The starting design is an antibody Fv modelled against a LytTR family DNA-binding domain-containing protein from Enterococcus durans. Its heavy-chain CDR-H3 runs along the target strand from Gln26 to Glu28, and CDR-H1 and CDR-H2 cover a hydrophobic patch around target Met1 and Phe27. The light chain meets target Lys14, Arg17 and Tyr30.

Target: MPISKILFFESSHKSHRVEVHLKNRQFEIYGKLSDVVKMHPTFITSHKSFVVNIKNVRSVNTKERIVTFVNGETCYISHRFQKNLLSQLDSHH

Starting design: VH: QVQLVQSGGGLVQPGGSLRVSCAASGFTEDIFYMDWVRQAPGKGFEWVGRSNILVDAGTTEYAASVRGRFTISRHTSEDLLYLELNTVKTEDTAVYFCARAILRTIEKKIIPNGFGIWGQGTMVTVSS VL: DIQMTQSPSSVSASVGDRVIITCRASQGIDDELAWYQQKPGRAPRLLIYDASTLQSGVPSRFSGRGSGTEFTLTINSLQPEDFATYYCQQLDDLPFTFGGGTKVEIK

Residues are numbered sequentially along each chain. All structures and effects here come from a computer model's assessment of the interface, not from measurement.

## Positions 33 and 93

Heavy-chain Tyr33 hydrogen-bonds to the backbone of target Glu28, and light-chain Asp93 rests on target His16. Is the Tyr33→Trp, Asp93→Ser mutant predicted to bind more tightly than the starting design?

Yes, more tightly, and it becomes the baseline. Trp33 packs on target Phe27, while Ser93 only grazes target Tyr30. Heavy-chain Ile53 gains a backbone hydrogen bond to target Met1, though light-chain Asp92 loses its salt bridges. The aromatic packing may help, but neither mutation is tested alone.

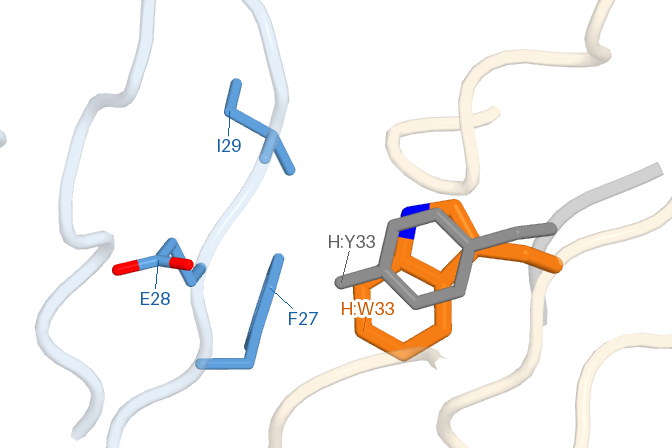
Heavy-chain Tyr33→Trp beside target Phe27, Glu28 and Ile29, with the old side chain gray, the new one orange and the target blue. Here and below, any dashes link polar atoms that lie close in one sampled model; only those that persist from model to model count as bonds in the text.

## Positions 52, 108 and 110

Heavy-chain Lys108 and Ile110 pair backbone to backbone with the target strand, Ile110 also packs on target Phe27, and Asn52 now has no steady contact. Would modelled binding be better or worse after Asn52→Ser, Lys108→Gly and Ile110→Glu?

Far worse, with no reliable pose. A charge beside Phe27 and a flexible glycine could both unsettle the pairing.

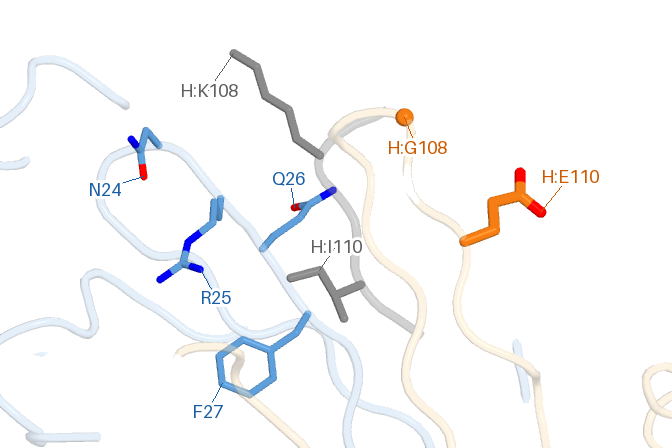
Heavy-chain Ile110→Glu and Lys108→Gly, overlaid on the earlier pose, near target Gln26 and Phe27.

## Positions 107 and 94

Heavy-chain Glu107 makes no lasting contact, and light-chain Leu94 lies against target Tyr30. Are Glu107→Arg and Leu94→Met predicted to reinforce the interaction?

Yes, likely reinforced, and both are kept. Arg107 also lacks a steady partner, and Met94 stays on Tyr30. Light-chain Asp92 gains hydrogen bonds to target His16, so the benefit may be indirect.

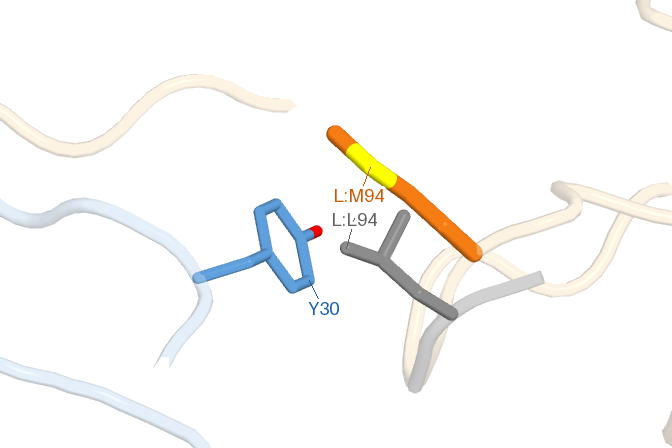
Light-chain Leu94→Met beside target Tyr30.

## Positions 31 and 58

Heavy-chain Ile31 packs on target Met1, Arg25 and Phe27, while Gly58 brushes target Met39. Would swapping the baseline for the Ile31→Tyr, Gly58→Ile mutant improve our predicted hit?

No, it is a setback. Tyr31 additionally reaches target Leu22 and Ile58 packs on Met39, but heavy-chain Val55 loses target Pro2. The added bulk may disturb the loops' fit.

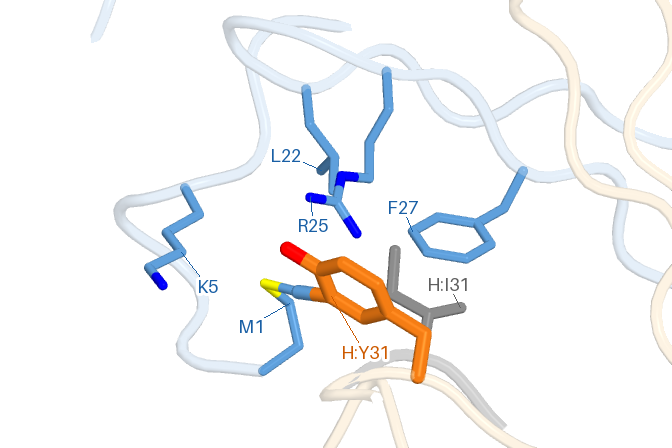
Heavy-chain Ile31→Tyr among target Met1, Leu22, Arg25 and Phe27.

## Positions 104, 108 and 109

Heavy-chain Arg104 has no steady contact, Lys108 bonds to the backbone of target Gln26, and Lys109 forms salt bridges with target Glu19 and Glu28. Tighter or looser predicted binding after Arg104→His, Lys108→Arg and Lys109→Ser?

Tighter, and all three join the baseline. Ser109 hydrogen-bonds to Glu19 and packs on Gln26, Arg108 only skims Gln26, and His104 finds no steady partner. The lost salt bridges seem dispensable, perhaps because a short polar side chain serves Glu19 well enough.

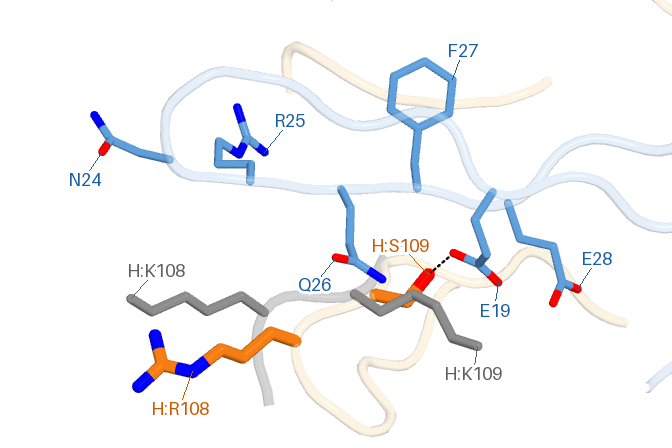
Heavy-chain Lys109→Ser and Lys108→Arg near target Glu19, Gln26 and Glu28.

## Positions 56 and 57

Heavy-chain Asp56 grazes target Met39 and His40, and Ala57 packs on Met39. Is the Asp56→Gly, Ala57→Phe mutant expected to bind more tightly than the baseline?

No, less tightly. Phe57 reaches a broad hydrophobic cluster including target Ile3, Ile6, Met39 and Phe43, while Gly56 brushes Ile3. However, heavy-chain Ile53 loses its backbone bond to target Met1, possibly because glycine loosens the loop.

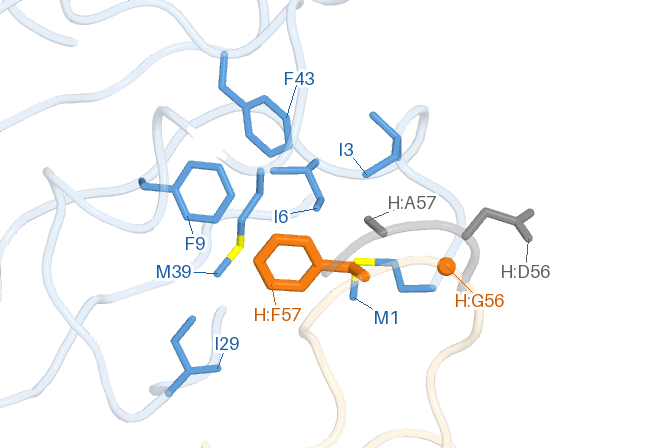
Heavy-chain Ala57→Phe and Asp56→Gly, with the old binder overlaid on the new pose, near target Ile3, Ile6, Met39 and Phe43.

## Positions 54 and 111

Heavy-chain Leu54 rests on target Met1, and Ile111 on target Glu28. Would the model have the antibody binding better or worse after Leu54→Gly and Ile111→Leu?

Much worse, and it cannot place the mutant with confidence. Glycine removes a hydrophobic side chain, and leucine lacks the β-branching that favors an extended backbone. Either could matter.

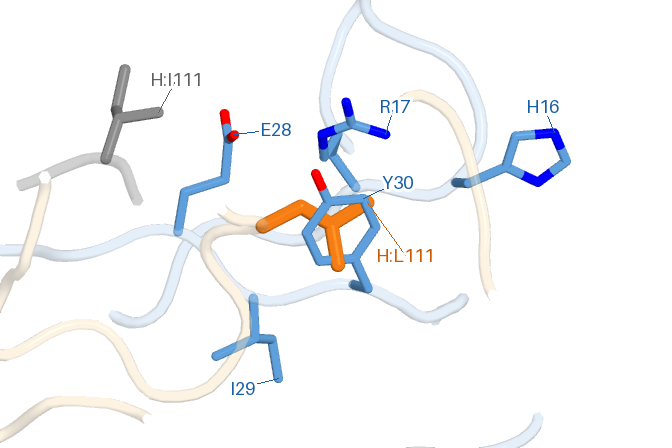
Heavy-chain Ile111→Leu, overlaid on the earlier pose, near target Glu28 and Tyr30.

## Positions 55, 57, 106 and 111

Heavy-chain Val55 packs on target Met1 and bonds to its backbone. Ala57 touches target Met39, Ile111 touches target Glu28, and Ile106 has no steady partner. Do Val55→Glu, Ala57→Phe, Ile106→Lys and Ile111→Thr strengthen the computed interaction?

Yes, and this mutant becomes the baseline. Glu55 keeps both Met1 contacts, and Phe57 packs on target Ile3, Met39 and Phe43. Thr111, still β-branched, only brushes Glu28, and Lys106 remains unengaged. Phe57 has now appeared in both a loss and a gain, so its neighbors probably matter, and here Asp56 is intact.

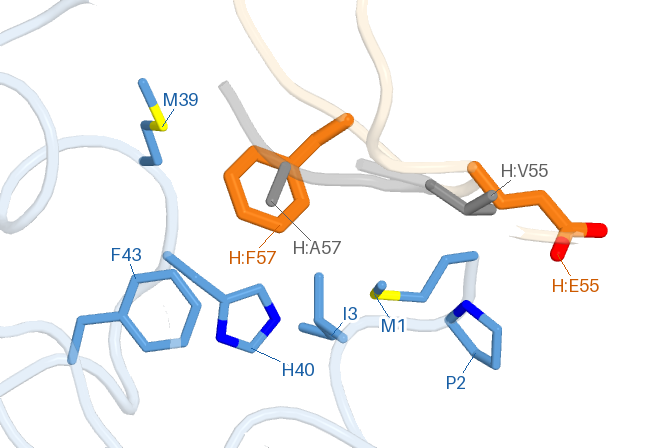
Heavy-chain Ala57→Phe and Val55→Glu near target Met1, Ile3, Met39 and Phe43.

## Positions 53, 110 and 112

Heavy-chain Ile53 and Ile110 both pack on target Phe27 and make backbone bonds to the target, while Pro112 skims target Glu28 and Tyr30. Would the Ile53→Leu, Ile110→Arg, Pro112→Asp mutant be a predicted improvement?

No, a large setback, with no dependable pose. Both isoleucines on Phe27 change at once, and Asp112 could bring negative charge near Glu28, so there are several suspects.

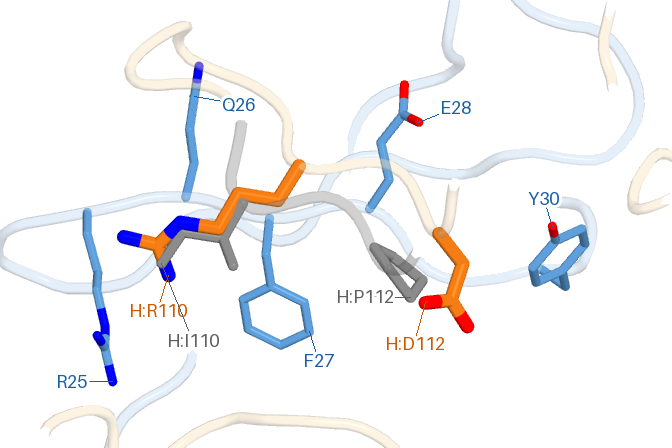
Heavy-chain Ile110→Arg and Pro112→Asp near target Phe27, Glu28 and Tyr30.

## Positions 110 and 32

Heavy-chain Ile110 holds the target strand at Gln26, Phe27 and Glu28, and light-chain Glu32 forms salt bridges with target Lys14 and Arg17. Tighter or looser modelled binding after Ile110→Val and Glu32→Ser?

Far looser, and the pose is uncertain. Valine is only one carbon smaller, so either the fit on Phe27 is exacting or losing the acid is costly, or both.

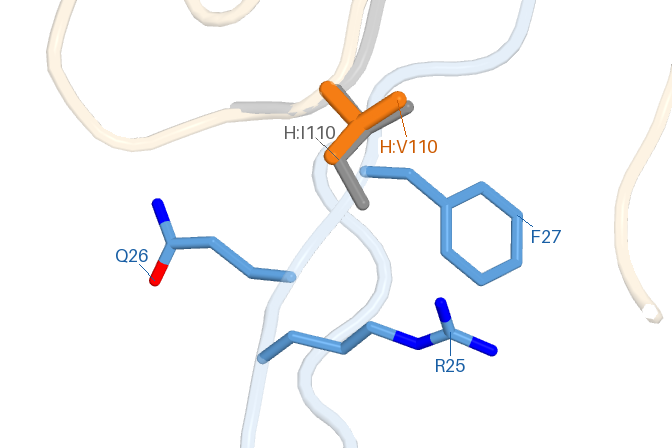
Heavy-chain Ile110→Val beside target Gln26 and Phe27.

## Positions 30, 54 and 32

Heavy-chain Asp30 pairs with target Arg25, heavy-chain Leu54 now lightly touches target Met1, Ile6 and Met39, and light-chain Glu32 bridges target Lys14 and Arg17. Is the Asp30→Asn, Leu54→Asn, Glu32→Asp mutant predicted to bind more tightly?

No, much less tightly, and no convincing pose emerges. Neutralizing one acid and shortening another may break salt bridges, while Asn54 is a polar group beside a hydrophobic patch.

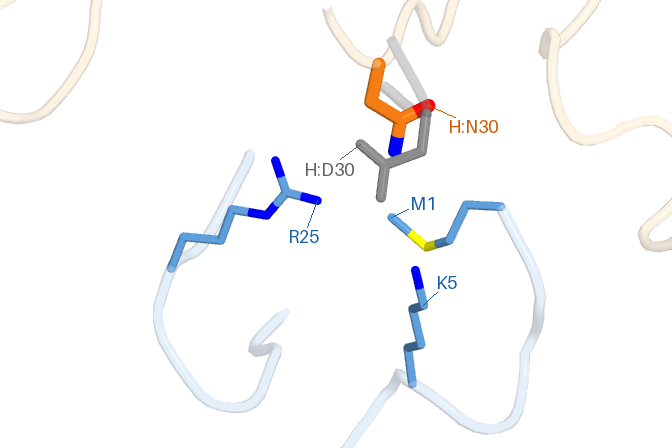
Heavy-chain Asp30→Asn, overlaid on the earlier pose, near target Lys5 and Arg25.

## Positions 31, 107 and 111

Heavy-chain Ile31 sits on target Met1, Arg25 and Phe27, Arg107 now hydrogen-bonds to target His13, and Thr111 grazes target Glu28. Is binding expected to be better or worse after Ile31→Tyr, Arg107→Lys and Thr111→Asp?

Far worse, with no trustworthy placement. Tyr31 again accompanies a loss, though repulsion between Asp111 and Glu28 or a lost bond to His13 could also contribute.

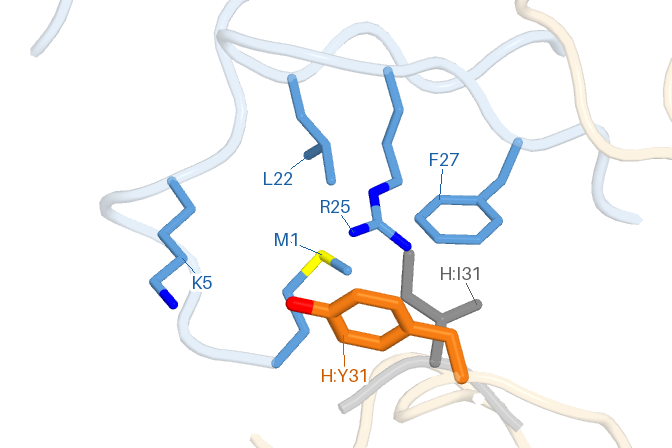
Heavy-chain Ile31→Tyr near target Met1, Arg25 and Phe27.

## Positions 57 and 29

Heavy-chain Phe57 packs on target Ile3, Met39 and Phe43, and light-chain Ile29 brushes target Lys14. Are Phe57→Leu and Ile29→Asn likely to reinforce the predicted interaction?

No, it is left about as is, and the baseline stays. Leu57 keeps Ile3 and Met39 and trades Phe43 for target His40, while Asn29 still brushes Lys14. This patch seems to accept a hydrophobic side chain without requiring a ring.

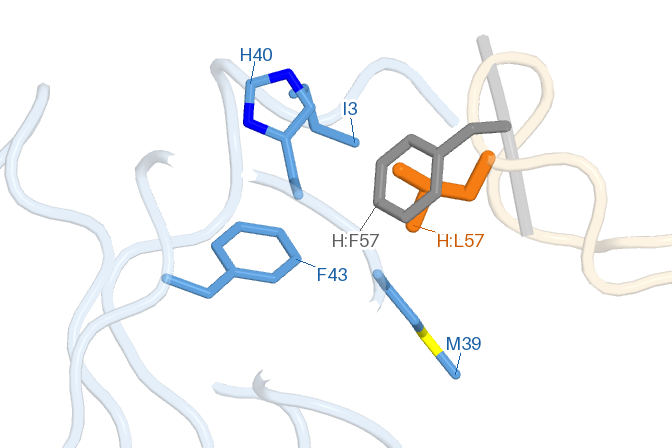
Heavy-chain Phe57→Leu among target Ile3, Met39, His40 and Phe43.

## Position 53 and both positions 30

Heavy-chain Asp30 pairs with target Arg25, and light-chain Asp30 with target Lys14. Heavy-chain Ile53 bonds to the backbone of target Met1 and packs on target Phe27. Would heavy-chain Asp30→His and Ile53→Val with light-chain Asp30→Asn improve our modelled hit?

No, it is a large setback. Neither His30 nor Asn30 holds a steady contact. Val53 keeps Phe27, but it and heavy-chain Glu55 lose their bonds to Met1. Light-chain Asp92 also releases Lys14, which now lies near the like charge of heavy-chain Lys106. Charge pairing and backbone anchoring probably both suffer.

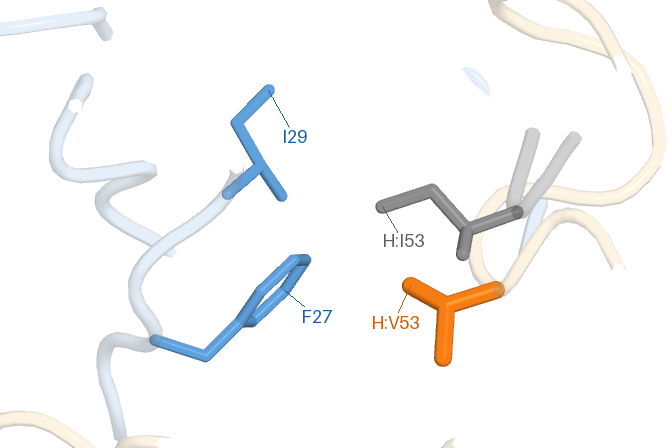
Heavy-chain Ile53→Val beside target Phe27 and Ile29.

## Positions 50, 56, 111 and 91

Heavy-chain Arg50, Asp56 and Thr111 lightly touch target Tyr30, Ile3 and Glu28, respectively. The backbone of light-chain Leu91 hydrogen-bonds to target Arg17 and Tyr30. Tighter or looser computed binding after Arg50→Val, Asp56→Gln, Thr111→Asp and Leu91→Pro?

Much looser, and the model settles on no clear pose. Proline may distort the backbone that makes those bonds, and Asp111 again risks repelling Glu28, but the causes cannot be separated.

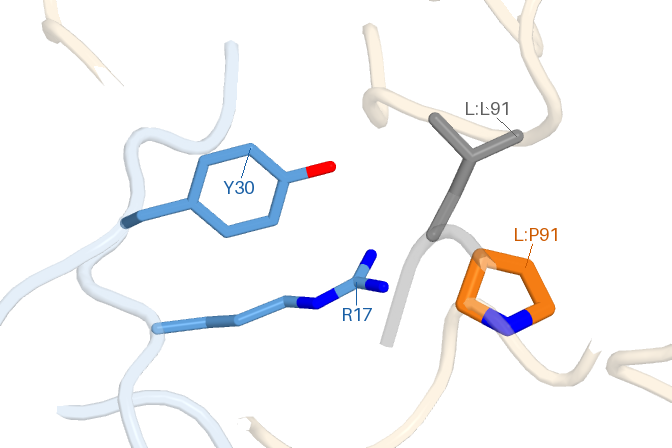
Light-chain Leu91→Pro near target Arg17 and Tyr30.

## The resulting design

The best design is the baseline reached with Val55→Glu, Ala57→Phe, Ile106→Lys and Ile111→Thr. It also carries heavy-chain Trp33, His104, Arg107, Arg108 and Ser109, and light-chain Ser93 and Met94. It is predicted to bind far better than the start, in a confidently modelled pose.

Final design: VH: QVQLVQSGGGLVQPGGSLRVSCAASGFTEDIFWMDWVRQAPGKGFEWVGRSNILEDFGTTEYAASVRGRFTISRHTSEDLLYLELNTVKTEDTAVYFCARAILHTKRRSITPNGFGIWGQGTMVTVSS VL: DIQMTQSPSSVSASVGDRVIITCRASQGIDDELAWYQQKPGRAPRLLIYDASTLQSGVPSRFSGRGSGTEFTLTINSLQPEDFATYYCQQLDSMPFTFGGGTKVEIK

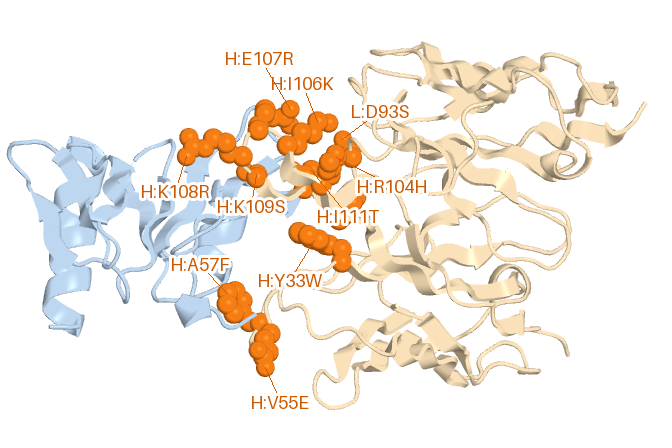
The final complex, with the target pale blue, the binder pale orange and the side chains that differ from the start as orange spheres.

## What does this target want?

The predictions favor backbone pairing surrounded by well-fitted hydrophobic side chains. Heavy-chain Ile110 pairs with target Gln26 and Glu28, and joins Ile31, Trp33 and Ile53 around target Phe27. Heavy-chain Ile53 and Glu55 hold the backbone of target Met1, and Phe or Leu suits position 57 against target Ile3 and Met39. Light-chain Met94 and Phe96 cover target Tyr30, while the Leu91 backbone bonds to it and to Arg17.

They also favor acids facing the target's basic residues: heavy-chain Asp30 for Arg25, and light-chain Asp30, Glu32 and Asp92 around Lys14 and Arg17. Small, polar heavy-chain Ser109 suits target Glu19, and Arg107 reaches target His13.

The predictions argue against removing or shortening those acids, replacing heavy-chain Ile53, Leu54, Asp56 or Ile110, and introducing heavy-chain Tyr31, heavy-chain Asp111 or light-chain Pro91. Since mutations always come in groups, each warning is an inference. Extra contacts alone do not ensure a better prediction, and seem least useful when existing anchors are lost.